Scientist: The target is a DUF1795 domain-containing protein from Planctobacterium marinum: MADFDLFSVMSLSLPDSWQKDEPELVPDAALNMGANVPEITLFNSENEAGNLAIKCYQFETKGPEQQVQLLKSVYAETEQEEVAPSVYCGLEELKGEEEGEDIAVTRWLIAITKSDKQFTLLTFSHSVSVTDLDSDASNQDITAIENAIKQAKWR

The starting design is a 68-residue minibinder: MLSEESKKKALKKIEKGAQELLDEGFDESTVENIAQIAAILAFDGEPDPEKALEKTEKVLKKAKEILR

Predicted complex (target, then binder):
Amino acid sequence: MADFDLFSVMSLSLPDSWQKDEPELVPDAALNMGANVPEITLFNSENEAGNLAIKCYQFETKGPEQQVQLLKSVYAETEQEEVAPSVYCGLEELKGEEEGEDIAVTRWLIAITKSDKQFTLLTFSHSVSVTDLDSDASNQDITAIENAIKQAKWR
Amino acid sequence: MLSEESKKKALKKIEKGAQELLDEGFDESTVENIAQIAAILAFDGEPDPEKALEKTEKVLKKAKEILR
């Protein structure tokens, strides 16, 4: 197991087979709406079925009422679980076609509400070809991510 | 090509929805944050731009319900 300190908001433990990559990222126009540009980390495993992207979005908030409104907005269509004090996690599955290939994405939405002045949204997206979904490798990747989220240290 | 058109359409819908909420008198900071969350939910990690566009309408509707 290797530990990663990410975005000054969490410490995450992943299996030793996972490798952190430095992304060459261009800001997405939709994500630049309102000047909130995410910090991004990528992971690949040596025997990967897919890849993992983790993005961190930070929002300035004016108090607990706004925190509640943002939390409701994040989880309007997903069930949420409190995985640590003031840290929430919801899970969804996305499926679509990208450049002629059918892609399956498992996306975790994590909200950190520890401060009335800052709301943090993290996205964990595991992407795999649909033909590799439910493979032993893909299932092991997803289990490792779920365990990492449940065992993470949050700030 | 088609993905860029879908992104532009979705951005315009989000901007229009945000402006409607501002016109109704909701706090600018709240509306801006909700609009950014809507864009993230629709596009972040979504492999299919056409599905991102469809999702934008659903996400924006839910955001308005939360505020109203």
């Amino acid at each position: 197991m290797a530990d990663f300190d990410l975005f000054s908001v969490m410490s995450l433990s992943l299996p030793d087979s996972w490798q952190k990559d430095e992304p060459e990222l261009v800001p997405d126009a939709a994500l630049n709406m309102g000047a909130n540009v995410p910090e991004i980390t990528l992971f690949n495993s040596e025997n990967e079925a897919g890849n993992l992207a983790i993005k961190c979005y930070q929002f300035e908030t004016k108090g607990p009422e706004q925190q509640v409104q943002l939390l409701k907005s994040v989880y309007a269509e997903t069930e949420q679980e409190e995985v640590a004090p003031s840290v929430y996690c919801g899970l969804e599955e996305l499926k679509g076609e990208e450049e002629g290939e059918d892609i399956a994405v498992t996306r975790w939405l994590i909200a950190i509400t520890k401060s009335d002045k800052q709301f943090t949204l993290l996205t964990f997206s595991h992407s795999v070809s649909v033909t590799d979904l439910d493979s032993d490798a893909s299932n092991q990747d997803i289990t490792a991510i779920e365990n990492a989220i449940k065992q993470a240290k949050w700030r | 090509m088609l993905s860029e058109e879908s992104k532009k359409k979705a951005l315009k819908k989000i901007e229009k929805g945000a402006q409607e909420l501002l016109d109704e008198g909701f706090d600018e900071s709240t509306v801006e944050n909700i609009a950014q969350i809507a864009a993230i939910l629709a596009f972040d990690g979504e492999p299919d731009p056409e599905k991102a566009l469809e999702k934008t309408e659903k996400v924006l509707k839910k955001a308005k319900e939360i505020l109203r």

How does it sit?

Colleague: All structures and binding outcomes here are computed, not measured. Of the binder's three helices, helix 2 supplies most of the interface. Its I34, I37, I40 and L41 cover a hydrophobic target surface that includes Y57, F59, L70, V74 and L109. Helix 1 rests against target A30 and M33, while helix 3 reaches target K72, S73, A76 and E77.

Scientist: Binder D48, in a loop, lies against target G96. How does D48R alter the interaction?

Colleague: The predicted interaction is diminished, so the starting design stays. Arginine hydrogen-bonds to the backbone of target K95, but binder K51 loses its own bond there, and binder P47 leaves target I103. The new contact may simply displace useful ones.

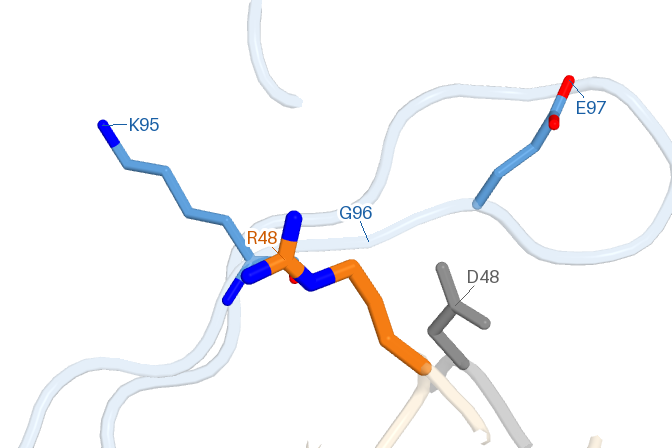
D48R is shown with the old side chain gray, the new one orange, and target K95, G96 and E97 blue. Here and below, any dashes link polar atoms that lie close in one sampled model; the description keeps to bonds found in a majority of the models.

Scientist: Binder I14 touches target M33, I40 meets target L31, Y57 and L121, and L67 grazes target Q69. Does I14V+I40H+L67E, one change per helix, bind more tightly?

Colleague: No, predicted binding is far weaker. Valine keeps the methionine contact. Histidine bonds to the backbone of target N36 but gives up both leucines, and glutamate lands near target E65. Lost hydrophobic packing and charge repulsion could both contribute.

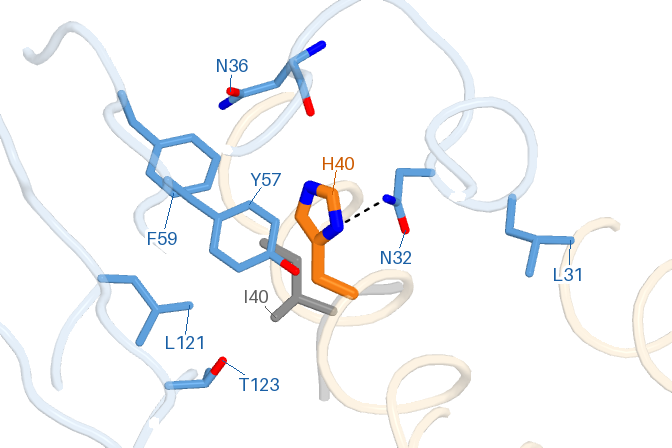
I40H is shown with target residues including L31, N36, Y57 and L121.

Scientist: On helix 2, I37 contacts target F59, L70, S73 and V74, and L41 meets target R107 and L109. Binder loop residue E46 brushes target L94 and K95. Which way would binding move with I37T+L41P+E46R?

Colleague: Sharply downward, by prediction. No reliable bound arrangement emerges, so there are no contacts to interpret. Proline may disrupt the helix, while threonine offers less hydrophobic surface.

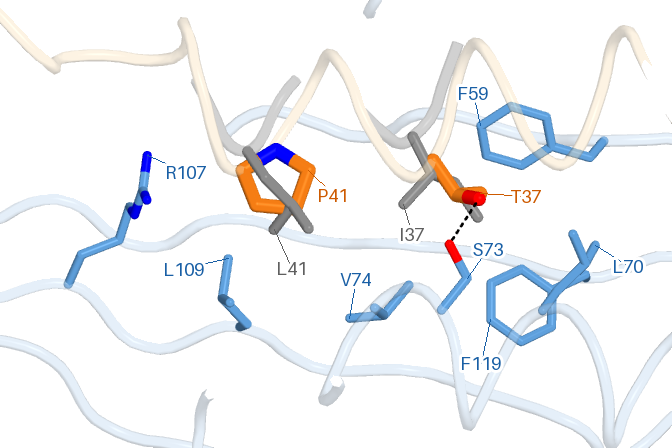
I37T and L41P are shown near target F59, L70, V74 and L109.

Scientist: Binder A42, on helix 2, makes no lasting target contact. What does A42V do to the interaction?

Colleague: It is predicted to enhance it, giving the best design so far. Valine makes no lasting contact either, so direct packing doesn't explain the gain. It might steady the binder's own fold.

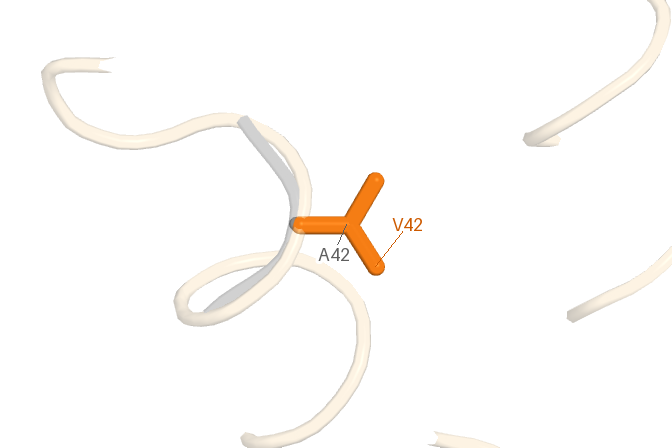
A42V is shown with no target residue close enough to draw.

Scientist: Binder N33, on helix 2, touches target F59 and L70 and hydrogen-bonds to the E60 backbone. Binder K55, on helix 3, sits near the similarly charged target R107. Does adding N33L+K55R tighten binding?

Colleague: No, modelled binding is weaker. Arginine forms a salt bridge with target E92 but stays near R107. Leucine fits against target F59, Q66 and L70 without the backbone bond, which may be the cost.

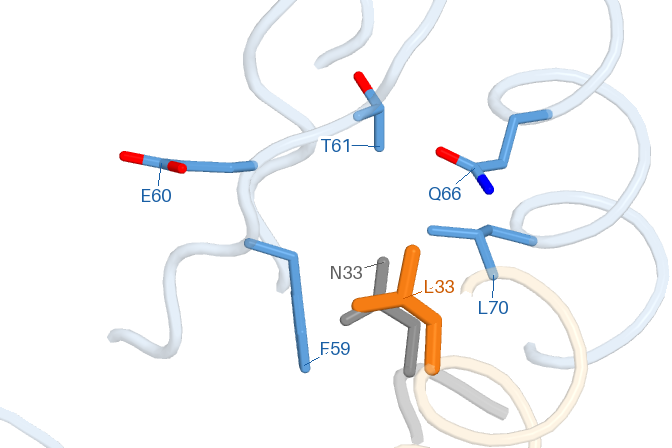
N33L is shown with target F59, E60, Q66 and L70.

Scientist: Suppose N33L alone replaces that asparagine beside target F59, E60 and L70. Where would binding go?

Colleague: Downward, the prediction says. Leucine again packs without bonding to target E60, suggesting that in this design extra hydrophobic contact doesn't repay the lost hydrogen bond. Only A42V carries forward.

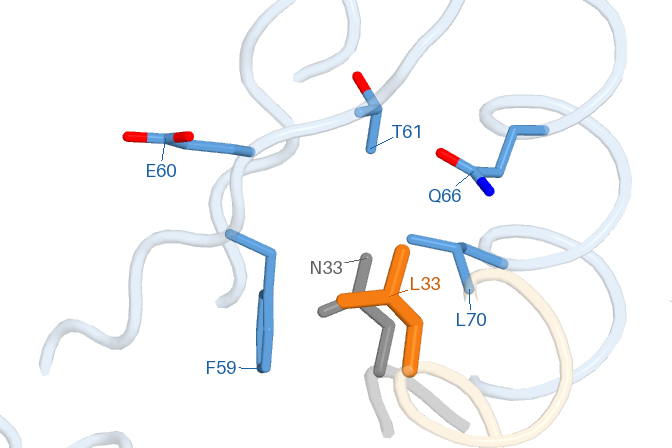
N33L alone is shown with target F59, E60, Q66 and L70.

Scientist: Binder D44, ending helix 2, pairs with target K55 and hydrogen-bonds to target Y57, T123 and R107. Binder L41 meets target R107 and L109, and E46 skims target L94 and K95. How does L41R+D44K+E46F affect the interaction?

Colleague: It is greatly diminished in the prediction. Arginine bonds to the target backbone at S73 and V74, and phenylalanine's backbone bonds to that of target K95. But lysine loses the aspartate's polar network, and arginine leaves target L109. Those losses plausibly outweigh the gains.

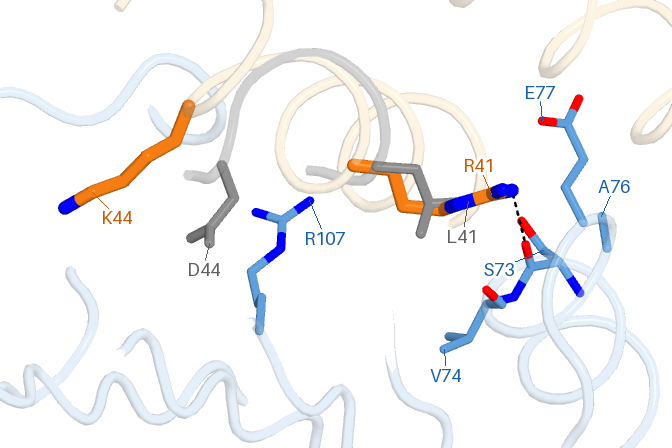
D44K and L41R are shown near target S73, V74 and R107, with the old binder laid onto the new pose.

Scientist: Binder loop residue D27 forms a salt bridge with target K62. On helix 2, T30 bonds to target Q66 and A39 grazes target M33. Does D27H+T30P+A39L bind more tightly?

Colleague: No, computed binding is much weaker. The salt bridge and threonine's hydrogen bond vanish, and leucine only brushes target A35. Binder N33 also loses its bond to target E60, so proline may be disturbing the start of the helix.

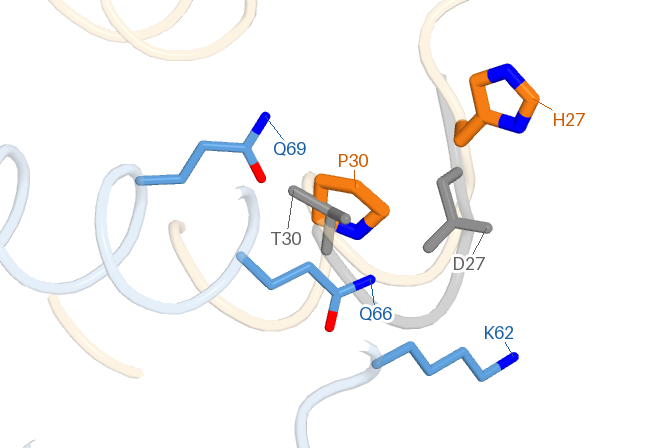
T30P and D27H are shown with target K62, Q66 and Q69.

Scientist: Binder E15 now only skims target M33, F43 has no persistent partner, and binder K62 touches target A76 and pairs with E77. Where would E15G+F43Y+K62L, spanning all three helices, take binding?

Colleague: A long way down, by prediction. Leucine keeps target A76 but loses the salt bridge, and tyrosine scarcely reaches target A30. Glycine makes no lasting contact and may loosen helix 1. The effects can't be separated.

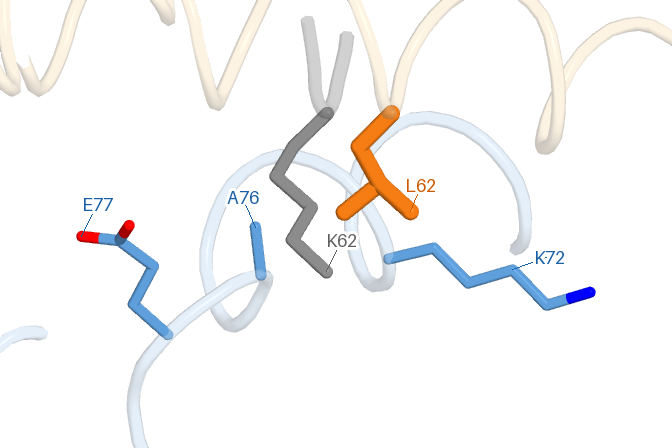
Binder K62L is shown with target K72, A76 and E77.

Scientist: Neither F43 on helix 2 nor V59 on helix 3 holds a steady target contact. How does F43V+V59R alter the interaction?

Colleague: The modelled interaction is enhanced, and both join A42V in the best design so far. Valine settles against target A29, while arginine reaches the backbone of target S73. A smaller side chain may fit better at one site and a long hydrogen-bond donor at the other, though neither is tested alone.

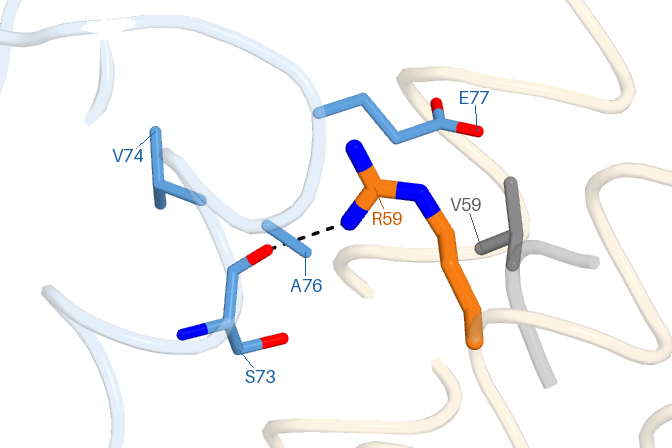
V59R is shown with target S73, V74, A76 and E77.

Scientist: Binder I14 touches target M33, N33 still meets target F59, E60 and L70, and L41 contacts target V74, R107 and L109. Does I14L+N33L+L41I bind more tightly than the best design so far?

Colleague: Yes, it is predicted to, and all three are kept. Binder L14 retains target M33, I41 retains target V74 and L109, and L33 lies against target F59, Q66 and L70. Since N33L alone is unfavorable in the earlier design, its companions may outweigh its cost, or the altered surroundings may suit it better.

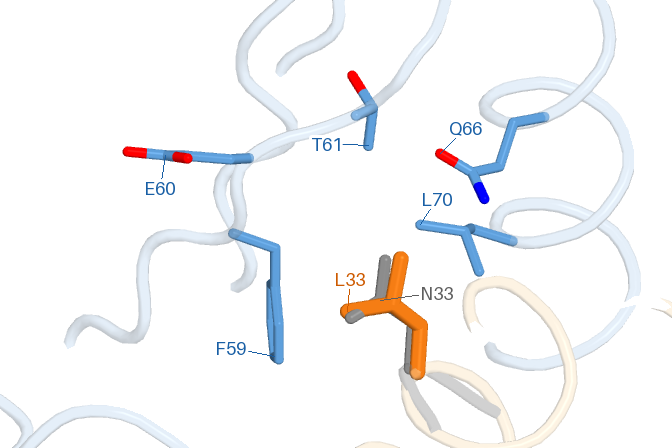
N33L is shown among target F59, E60, Q66 and L70.

Scientist: Binder E15, on helix 1, now rests against target M33. Which way would E15D move binding?

Colleague: Probably nowhere; the prediction stays flat, and glutamate remains. The shorter aspartate hardly reaches the methionine, suggesting that this contact contributes little.

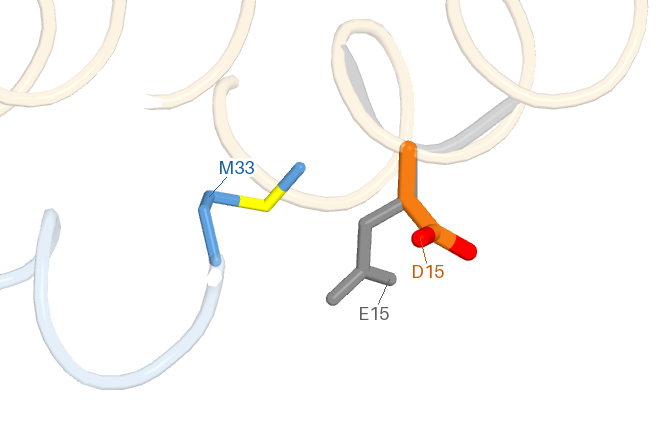
E15D is shown beside target M33.

Scientist: On helix 1, L11 contacts target N32 and M33. Binder P47 lies along target L94, K95 and G96, and L67 brushes target Q69. What does L11N+P47N+L67H do to the interaction?

Colleague: It is expected to diminish it greatly. The binder shifts, with N47 bonding to the backbone of target E97 and H67 to target Q69. However, binder N11 only grazes target N32, and the proline's packing is gone. New polar bonds apparently don't replace those nonpolar contacts.

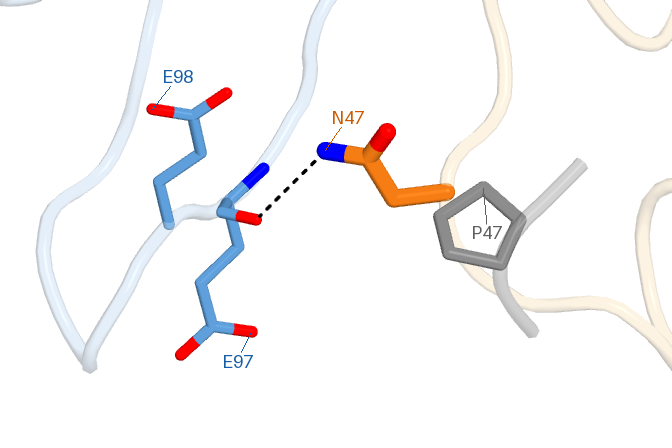
P47N is shown near target E97 and E98, with the old binder laid onto the new pose.

Scientist: Binder loop residue G45 skims target L94 and R107. On helix 3, R59 bonds to the target's S73 and V74 backbone and pairs with E77, while I66 contacts target Q69, K72 and S73. Does G45Y+R59W+I66S bind more tightly?

Colleague: No, predicted binding is far weaker. Tyrosine gains target R107 and S125, but tryptophan lies against target S73 and V74 without arginine's polar bonds, and serine keeps only glancing contacts. Helix 3 probably loses much of its hold.

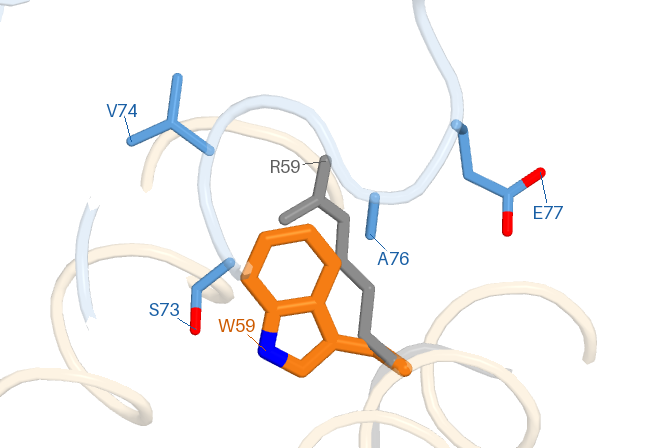
R59W is shown with target S73, V74, A76 and E77.

Scientist: On helix 1, L22 has no regular target partner, and on helix 2, S29 hydrogen-bonds to target Q66. Where would binding go with L22I+S29D?

Colleague: It is expected to stay about level, so neither is kept. Isoleucine finds no partner either. Aspartate swaps the hydrogen bond for a salt bridge with target K62, perhaps an even trade.

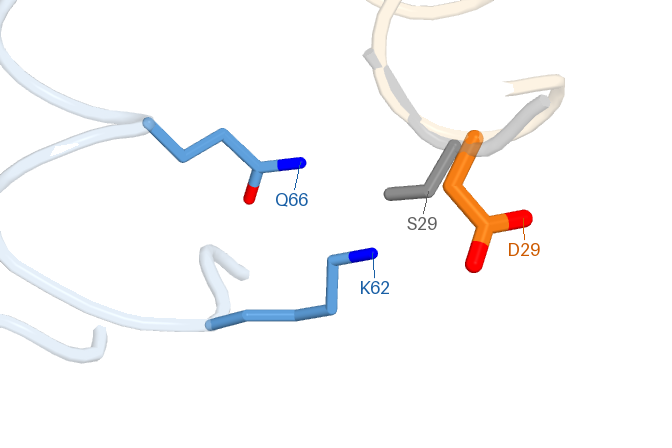
S29D is shown with target K62 and Q66.

Scientist: How does S29G, replacing that same serine bonded to target Q66, alter the interaction?

Colleague: It leaves the predicted interaction essentially unaltered, and serine stays. Glycine makes only slight contact with target Q66, so the bond seems dispensable.

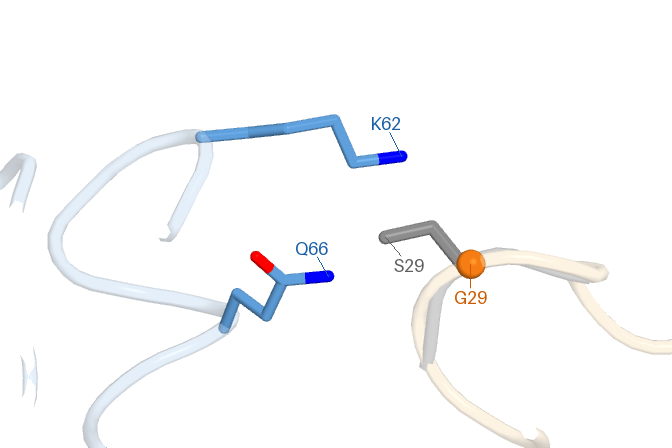
S29G is shown with target K62 and Q66.

Scientist: Binder D44 now bonds to the target backbone at A29 and A30, close to the negative target D28. Does D44N bind more tightly?

Colleague: No, computed binding is essentially unchanged, so aspartate stays. Asparagine bonds to target D28 and keeps the A29 bond but loses the one to A30. Relief of repulsion may offset that loss.

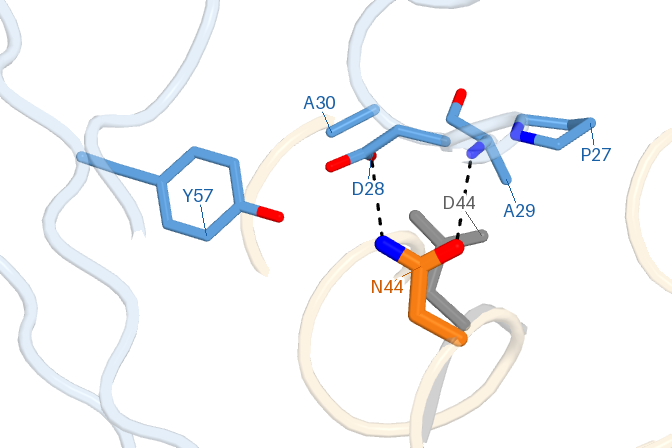
D44N is shown with target D28, A29 and A30.

Scientist: Which design is best overall?

Colleague: The one carrying I14L+N33L+L41I+A42V+F43V+V59R, predicted to bind far better than the start, with a confidently modelled interface: MLSEESKKKALKKLEKGAQELLDEGFDESTVELIAQIAAIIVVDGEPDPEKALEKTEKRLKKAKEILR

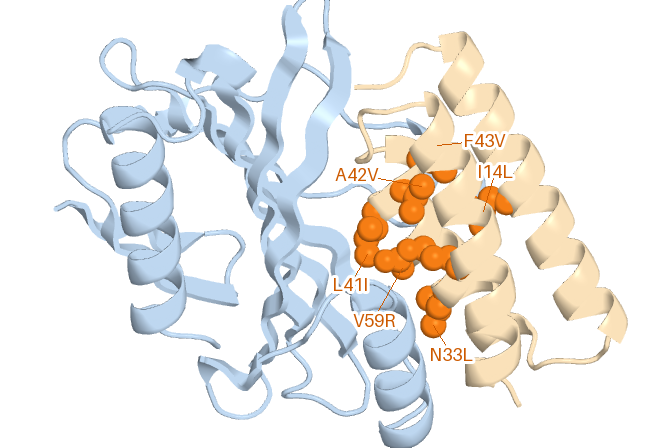
The final complex is shown with the target pale blue, the binder pale orange, and side chains that differ from the start as orange spheres.

Scientist: What does this target want from a binder?

Colleague: The predictions favor a hydrophobic face on helix 2, with I37, I40 and I41 covering target Y57, F59, L70, V74, L109 and L121, and valines at 42 and 43. Leucine at binder position 33 appears in an improvement only alongside I14L and L41I. Around that face, they favor nonpolar contacts from binder L11 and L14 to target M33, P47 to target L94 through G96, and I66 to target Q69, K72 and S73. Polar links complete it: binder R59 to the target's S73 and V74 backbone and E77, D27 to target K62, and T30 to target Q66.

Binder positions 15 and 29 tolerate some change, and 44 accepts asparagine. The predictions disfavor arginine at 48, along with variants that put proline in helix 2, make the hydrophobic contacts polar, reverse the charge at 44 or remove the arginine at 59, although those latter warnings rest on changes made in combination.